Mutating a minibinder against a RelE/StbE family toxin

The target is an addiction module toxin from Aquimonas voraii, or possibly one domain of it: MSTRSSPSGASILKVRWTRLALADFASAQRYIAAENPQAATDIARRIRVSVLKLVQFPYIGRPGDDLKSREWRVQRTPYLLVYRLSGDMIEIIRVWHEKRDPQLMR

The starting design is a 78-residue minibinder: DDNYELRKALYDLVLYVFNGEGTKKKALKAVKKVIKKSKDSKDRKVYKKLKKQIKKGKFDEESKESLKKIYNDFMAKQ

Computed backbone of the complex, before any changes:
């Protein structure tokens, strides 16, 4: 599959995951797979799709409380991606379970 | 605040067009708001095309790419 051209300008070129984000993802995967391996696979796919969405829309996540990070809900899952922007890079810093934020329920 | 209203309407529009989130009615409300609030005539042309496309339920790639650029440029300045 050839992608000869990329959007020029302010496009995100790199995605990195912190060690904490990888550990969050691994823990979530183990927890879900213990009950339903197919759900674990589906949630992993949805997380990947959400990361691709952040590449297209780096600012789509709401600003986090520390004003340095942003939060984006993974569609149809209880998980949030916590990420930050650095130049043309997105760094995924946490994968959090959503029930901690009652403001999202309004 | 007019800037907040524009940001929220653009956000709702992007969610509908790119994520399938929200309703057609909410998306039409959002696109009408950005047409009214936008100070850029080129952006308004894009929004007017999107309004027709929302009504039809079908988006062309040029309009989607234009909306993406508008949103990302707008948010980069916030």
């Amino acid at each position: 599959m050839s992608t000869r051209s990329s959007p020029s300008g302010a496009s995100i070129l790199k995605v990195r995951w912190t060690r904490l984000a990888l550990a969050d993802f691994a823990s979530a995967q183990r927890y879900i797979a213990a009950e339903n391996p197919q759900a674990a696979t589906d949630i992993a796919r949805r997380i990947r799709v959400s990361v691709l969405k952040l590449v297209q829309f780096p600012y789509i996540g709401r600003p986090g409380d520390d004003l340095k990070s942003r939060e984006w809900r993974v569609q149809r899952t209880p998980y949030l991606l916590v990420y930050r922007l650095s130049g043309d890079m997105i760094e995924i810093i946490r994968v959090w379970h959503e029930k901690r934020d009652p403001q999202l329920m309004r | 605040d007019d800037n907040y209203e524009l940001r929220k309407a653009l956000y709702d529009l992007v969610l509908y067009v790119f994520n399938g989130e929200g309703t057609k009615k909410k998306a039409l409300k959002a696109v009408k708001k950005v047409i009214k609030k936008s100070k850029d005539s080129k952006d308004r042309k894009v929004y007017k095309k999107l309004k027709k496309q929302i009504k039809k339920g079908k988006f062309d790639e040029e309009s989607k790419e234009s909306l993406k650029k508008i949103y990302n440029d707008f948010m980069a300045k916030q």

The site includes the target's helical Lys53 and Gln56, the loop from Phe57 to Ile60, the strand residue Trp72 and nearby Gln75. The binder faces it with helix 1, the following loop and helix 4. All structures and changes in binding described here come from computation, and no measurement has confirmed them.

The starting design is the initial running best, and its first variant carries N72Q. The binder's Asn72, on helix 4, hydrogen bonds to the backbone of target Gln56. The mutation is predicted to be very harmful, and no reliable bound structure emerges. Glutamine keeps the amide but adds a methylene, which probably carries it past its backbone partner.

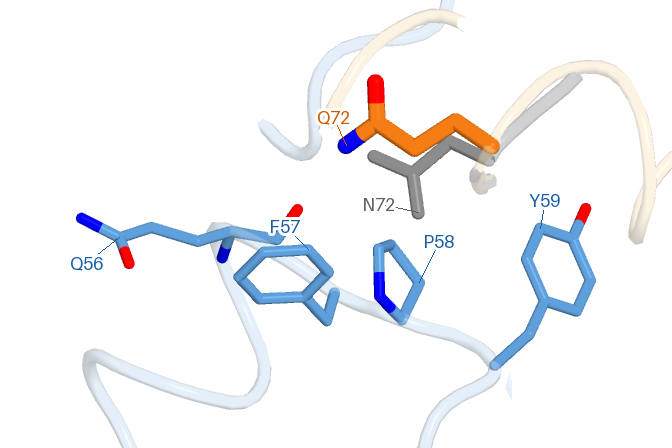
N72Q laid onto the earlier pose near target Gln56 and Phe57, with the old side chain gray, the new one orange and target residues blue. These views use one predicted model apiece and draw its polar contacts as dashes; the text goes by what most predictions agree on, which may be fewer bonds.

E21R is now paired with N72Q. The binder's loop residue Glu21 hydrogen bonds to target Gln75, and its Asn72 to the target's Gln56 backbone. Predicted affinity falls steeply, and the pose is again uncertain. N72Q does this by itself, so the arginine's effect cannot be read.

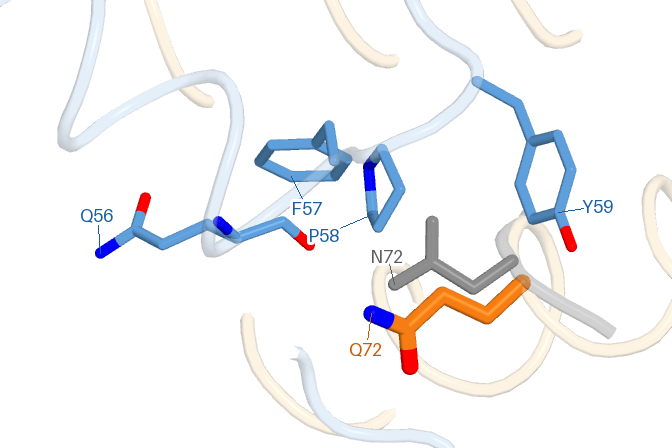
N72Q laid onto the earlier pose beside target Gln56 through Tyr59.

L15A shortens a helix 1 leucine that rests against target Ile60 and Trp72. Predicted binding is reduced. Alanine only grazes that tryptophan, binder Tyr11 trades target Ile60 for Gly61, Arg62 and Trp72, and binder Asn19 loses target Lys53. Removing hydrophobic bulk seems to let the helix settle differently.

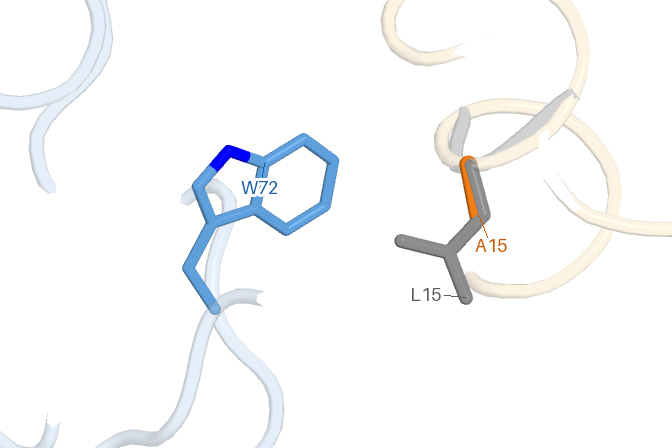
L15A beside target Trp72, with the old binder laid onto the new pose.

Y11H and K68R come together. Binder Tyr11, on helix 1, lies against target Ile60, and binder Lys68, on helix 4, against target Gln56 and Phe57. The pair is predicted to be beneficial and enters the running best. Both new residues keep those partners, while binder Asn19 stops packing against target Lys53. Arginine's flat guanidinium may suit the phenyl ring, but the contacts neither explain the gain nor assign it to one mutation.

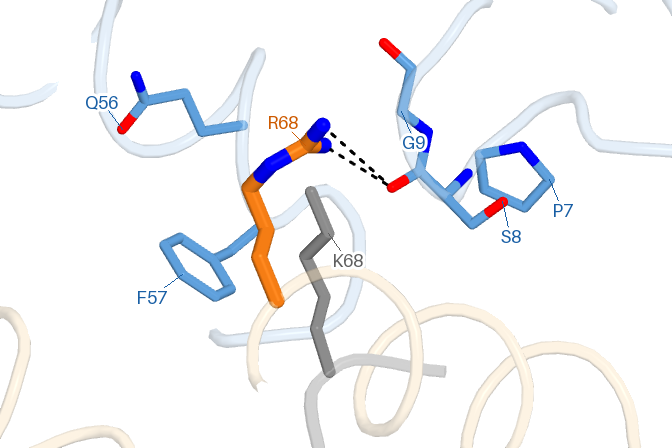
K68R with target Gln56, Phe57 and Pro7 through Gly9.

L15V puts a beta-branched residue in place of the binder leucine touching target Ile60 and Trp72. Predicted affinity falls. Valine just brushes the isoleucine and misses the tryptophan. Taken with alanine, this suggests that the position needs reach as well as hydrophobicity.

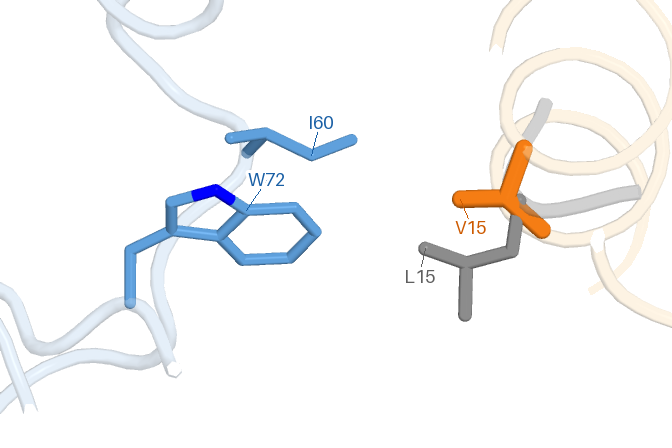
L15V near target Ile60 and Trp72.

V14K and E21K introduce lysines where binder Val14, on helix 1, meets target Phe57 and where binder Glu21 now lightly touches target Gln75. Predicted binding is greatly reduced, with no dependable placement of the binder. Burying a charge against phenylalanine is a likely cost, though the charge reversal in the loop may contribute.

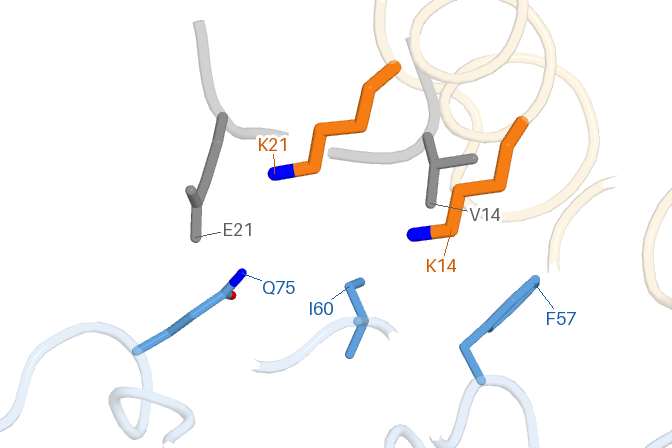
V14K and E21K with target Phe57, Ile60 and Gln75.

The next variant combines N19Q and M75L. Binder Asn19, on helix 1, hydrogen bonds to target Lys53, contacts Trp72 and makes a backbone hydrogen bond with Gln75. Binder Met75, on helix 4, leans on target Tyr59. The combination is predicted to be highly deleterious and leaves the pose unresolved. Either a displaced amide or a branched replacement for flexible methionine could be responsible.

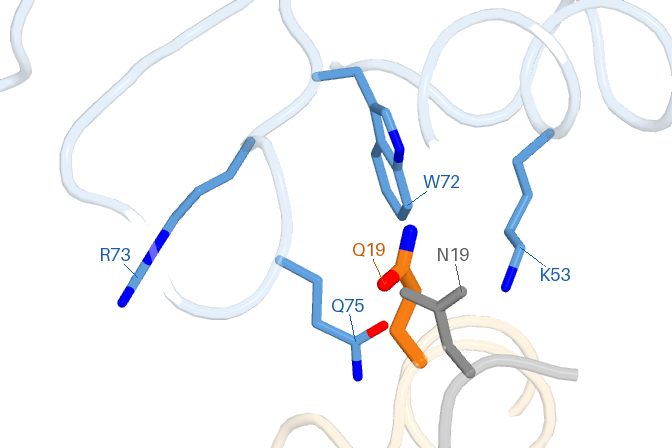
N19Q among target Lys53, Trp72, Arg73 and Gln75.

D73H and A76L both change helix 4, where binder Asp73 has no lasting target contact and Ala76 sits against target Tyr59. Predicted affinity falls sharply. The histidine also stays off the target, and the leucine, despite its size, hardly meets the tyrosine. The spot may only fit a small residue, although an indirect effect of the histidine is possible.

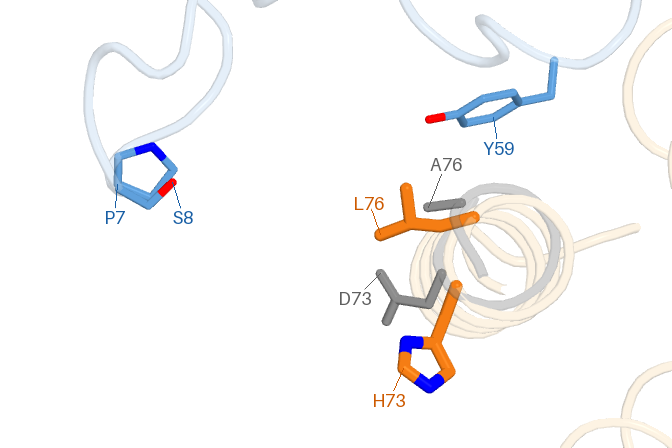
A76L and D73H with target Pro7, Ser8 and Tyr59.

E65K reverses a charge on binder helix 4, at a glutamate with no persistent target partner. Predicted binding is essentially unchanged, and the running best stays. Lysine finds no partner either, which probably explains why the charge matters so little.

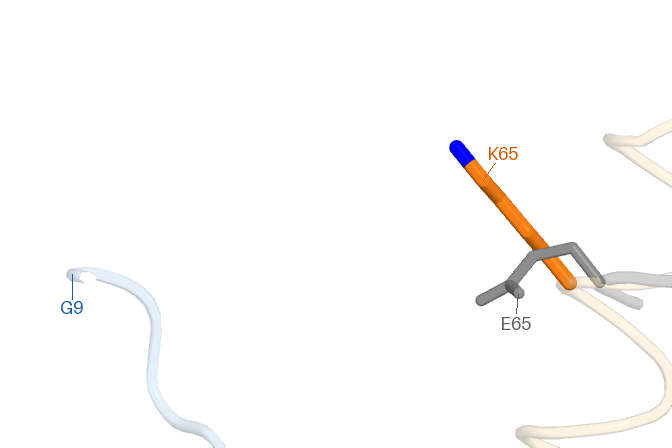
E65K near target Gly9.

H11V replaces the binder histidine lying against target Ile60. It is predicted to be very harmful, and the complex cannot be modelled with confidence. Both tyrosine and histidine support a pose here, so a flat ring may cover the isoleucine in a way that short valine cannot.

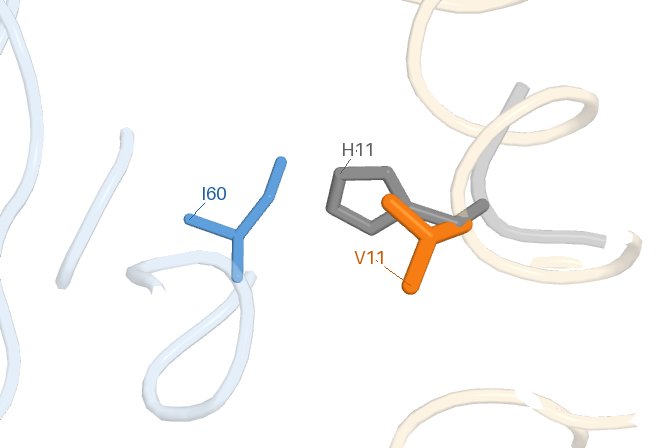
H11V beside target Ile60.

F18W and Y71D alter two binder aromatics. Phe18, on helix 1, contacts target Phe57 and makes a backbone hydrogen bond with Lys53, while Tyr71, on helix 4, covers target Phe57 and Ile60. Predicted binding is drastically reduced, and no convincing pose remains. Aspartate likely strips cover from a hydrophobic patch and brings a charge to it, and tryptophan may add crowding, but their effects are not separable.

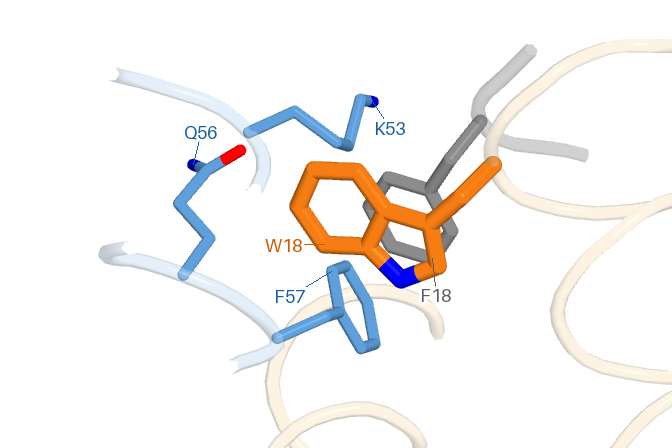
F18W with target Lys53, Gln56 and Phe57.

F18H is combined with Y47F. Binder Phe18 engages target Phe57 and Lys53 as before, whereas binder Tyr47, on helix 3, has no regular target contact. Predicted affinity rises, and both mutations join the running best. His18 keeps the old contacts, Phe47 remains away from the target, and binder Val14 now also reaches target Ile60. A smaller ring might let helix 1 sit closer, or the lost hydroxyl might adjust the binder's own packing.

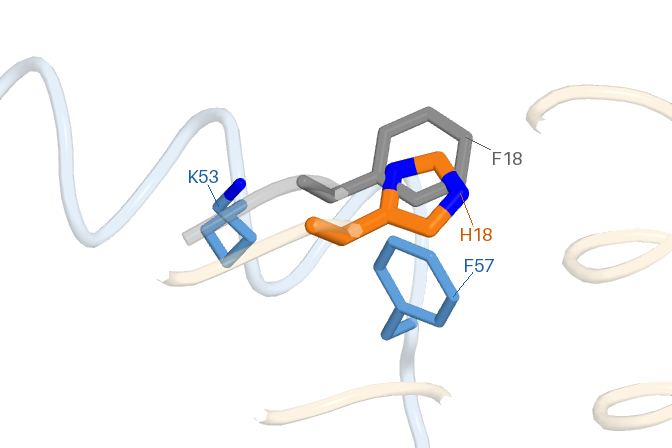
F18H next to target Lys53 and Phe57.

R68V and M75R change the binder's helix 4 contacts, Arg68 with target Gln56 and Phe57 and Met75 with target Tyr59. The variant is predicted to be strongly deleterious, with no trustworthy bound arrangement. Valine probably lacks the reach of lysine or arginine, and a charge may be a poor substitute for methionine. Either could account for the loss.

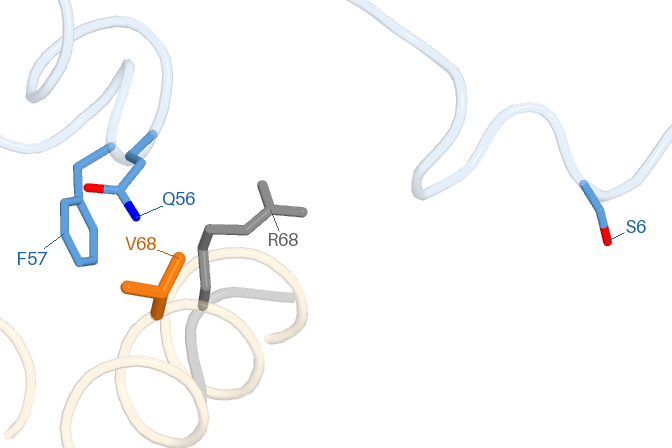
R68V near target Ser6, Gln56 and Phe57.

E65D accompanies N72H. Binder Glu65 has no stable contact, and binder Asn72 still bonds to the backbone of target Gln56. Predicted affinity falls a long way, and the binder's position becomes uncertain. Since position 65 tolerates lysine and position 72 does not tolerate glutamine, the histidine is the likelier cause, though aspartate could also weaken the helix.

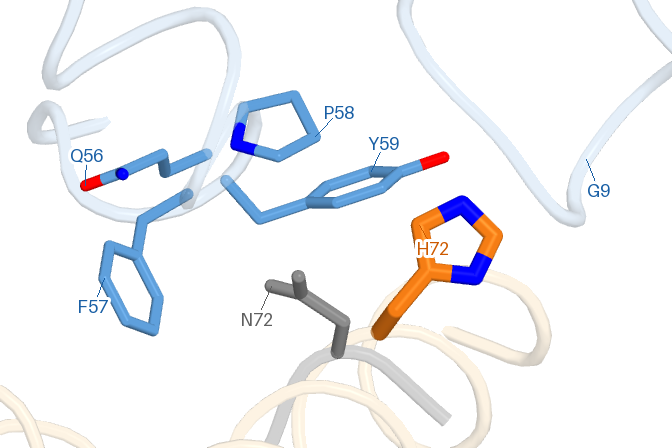
N72H beside target Gln56 through Tyr59.

E65A trims the same unpartnered binder glutamate. The mutation is predicted to be harmless, but brings no clear gain and is not kept. Alanine also stays clear of the target, consistent with a position outside the working interface.

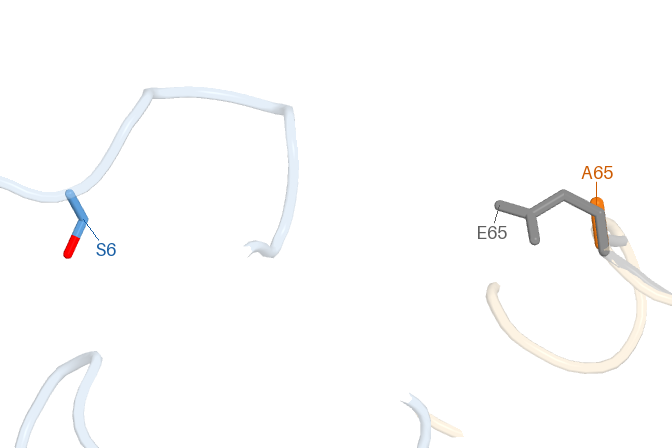
E65A near target Ser6.

E21Q removes the charge from the binder loop residue that hydrogen bonds to target Gln75. It is predicted to be about neutral, so the running best retains glutamate. Glutamine only skims target Trp72 and Gln75. That hydrogen bond apparently adds little, perhaps because water can replace it.

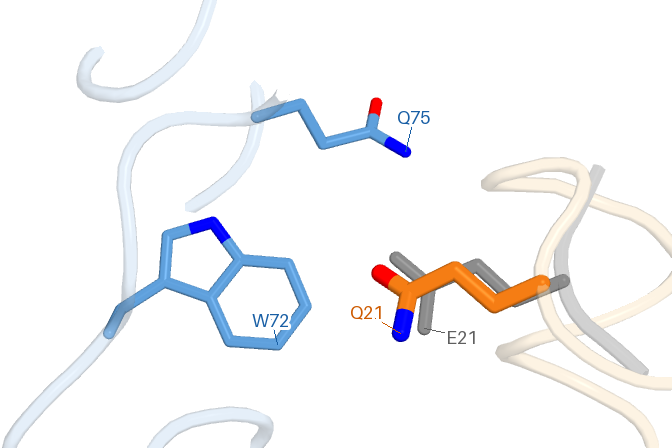
E21Q with target Trp72 and Gln75.

L15T and E21L act on binder Leu15, which meets target Ile60 and Trp72, and binder Glu21, bonded to target Gln75. Predicted binding is severely reduced. Threonine scarcely reaches the isoleucine, and the new leucine makes only glancing contact with target Trp72 and Gln75. A short, polar residue at 15 fits the earlier losses there, though the loop leucine may deepen this one.

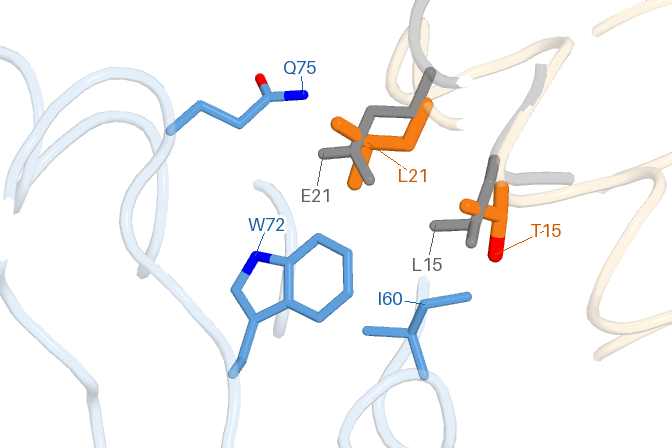
E21L and L15T with target Ile60, Trp72 and Gln75.

N19F puts a ring in place of the binder asparagine that hydrogen bonds to target Lys53, touches Trp72 and bonds through the backbone with Gln75. It is predicted to be helpful and is carried into the running best. Phenylalanine gives up the lysine hydrogen bond, keeps the backbone one, and nestles among target Lys53, Phe57, Ile60, Trp72 and Gln75. Filling this largely nonpolar hollow seems worth more than the lost polar contact.

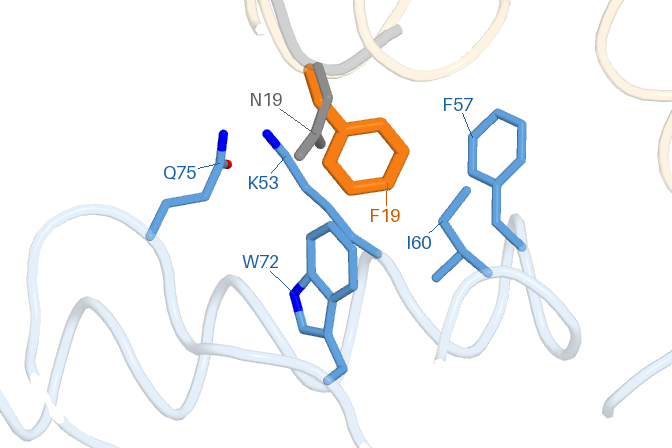
N19F among target Lys53, Phe57, Ile60, Trp72 and Gln75.

H18L and R68F replace binder His18, which touches target Phe57, and binder Arg68, which touches target Gln56 and Phe57. Together they are predicted to be very harmful, and no credible pose is found. Added hydrophobicity alone is apparently not enough. The loss of a ring at 18 or of a long, flexible chain at 68 could each spoil the fit.

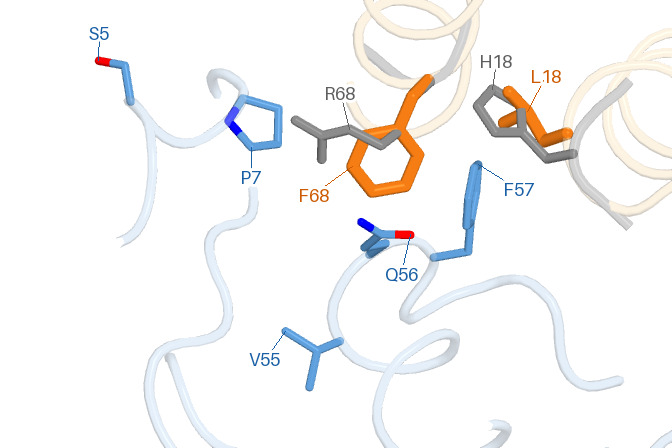
R68F and H18L laid onto the earlier pose near target Val55, Gln56 and Phe57.

The best design overall carries Y11H, F18H, N19F, Y47F and K68R, and its predicted binding is much improved over the start: DDNYELRKALHDLVLYVHFGEGTKKKALKAVKKVIKKSKDSKDRKVFKKLKKQIKKGKFDEESKESLRKIYNDFMAKQ

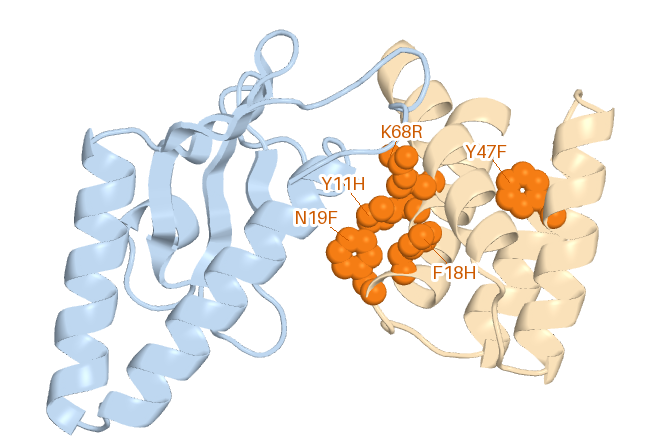
The final complex, with the target pale blue, the binder pale orange and side chains that differ from the start as orange spheres.

The predictions favor a binder that closely covers the target's Phe57, Ile60 and Trp72. On binder helix 1, that means a leucine-length hydrophobe at 15, phenylalanine at 19, a small nonpolar residue at 14 and rings at 11 and 18. The histidines at those last two positions each arrived with a second mutation, so their individual value is uncertain.

On binder helix 4, the favored set is a long basic residue at 68 against target Gln56 and Phe57, asparagine at 72 for the Gln56 backbone, tyrosine at 71 over Phe57 and Ile60, and methionine at 75 and alanine at 76 against Tyr59. Only position 72 among these is probed alone. In the final model, binder His11 and Tyr71 also hydrogen bond to the backbone of target Ile60 and Tyr59, respectively. Binder position 65 accepts lysine or alanine, and 21 accepts glutamine.

The predictions argue most directly against shortening binder position 15, placing valine at 11 or lengthening the amide at 72. Paired mutations also caution against charges at 14, 71 and 75 and extra bulk at 76.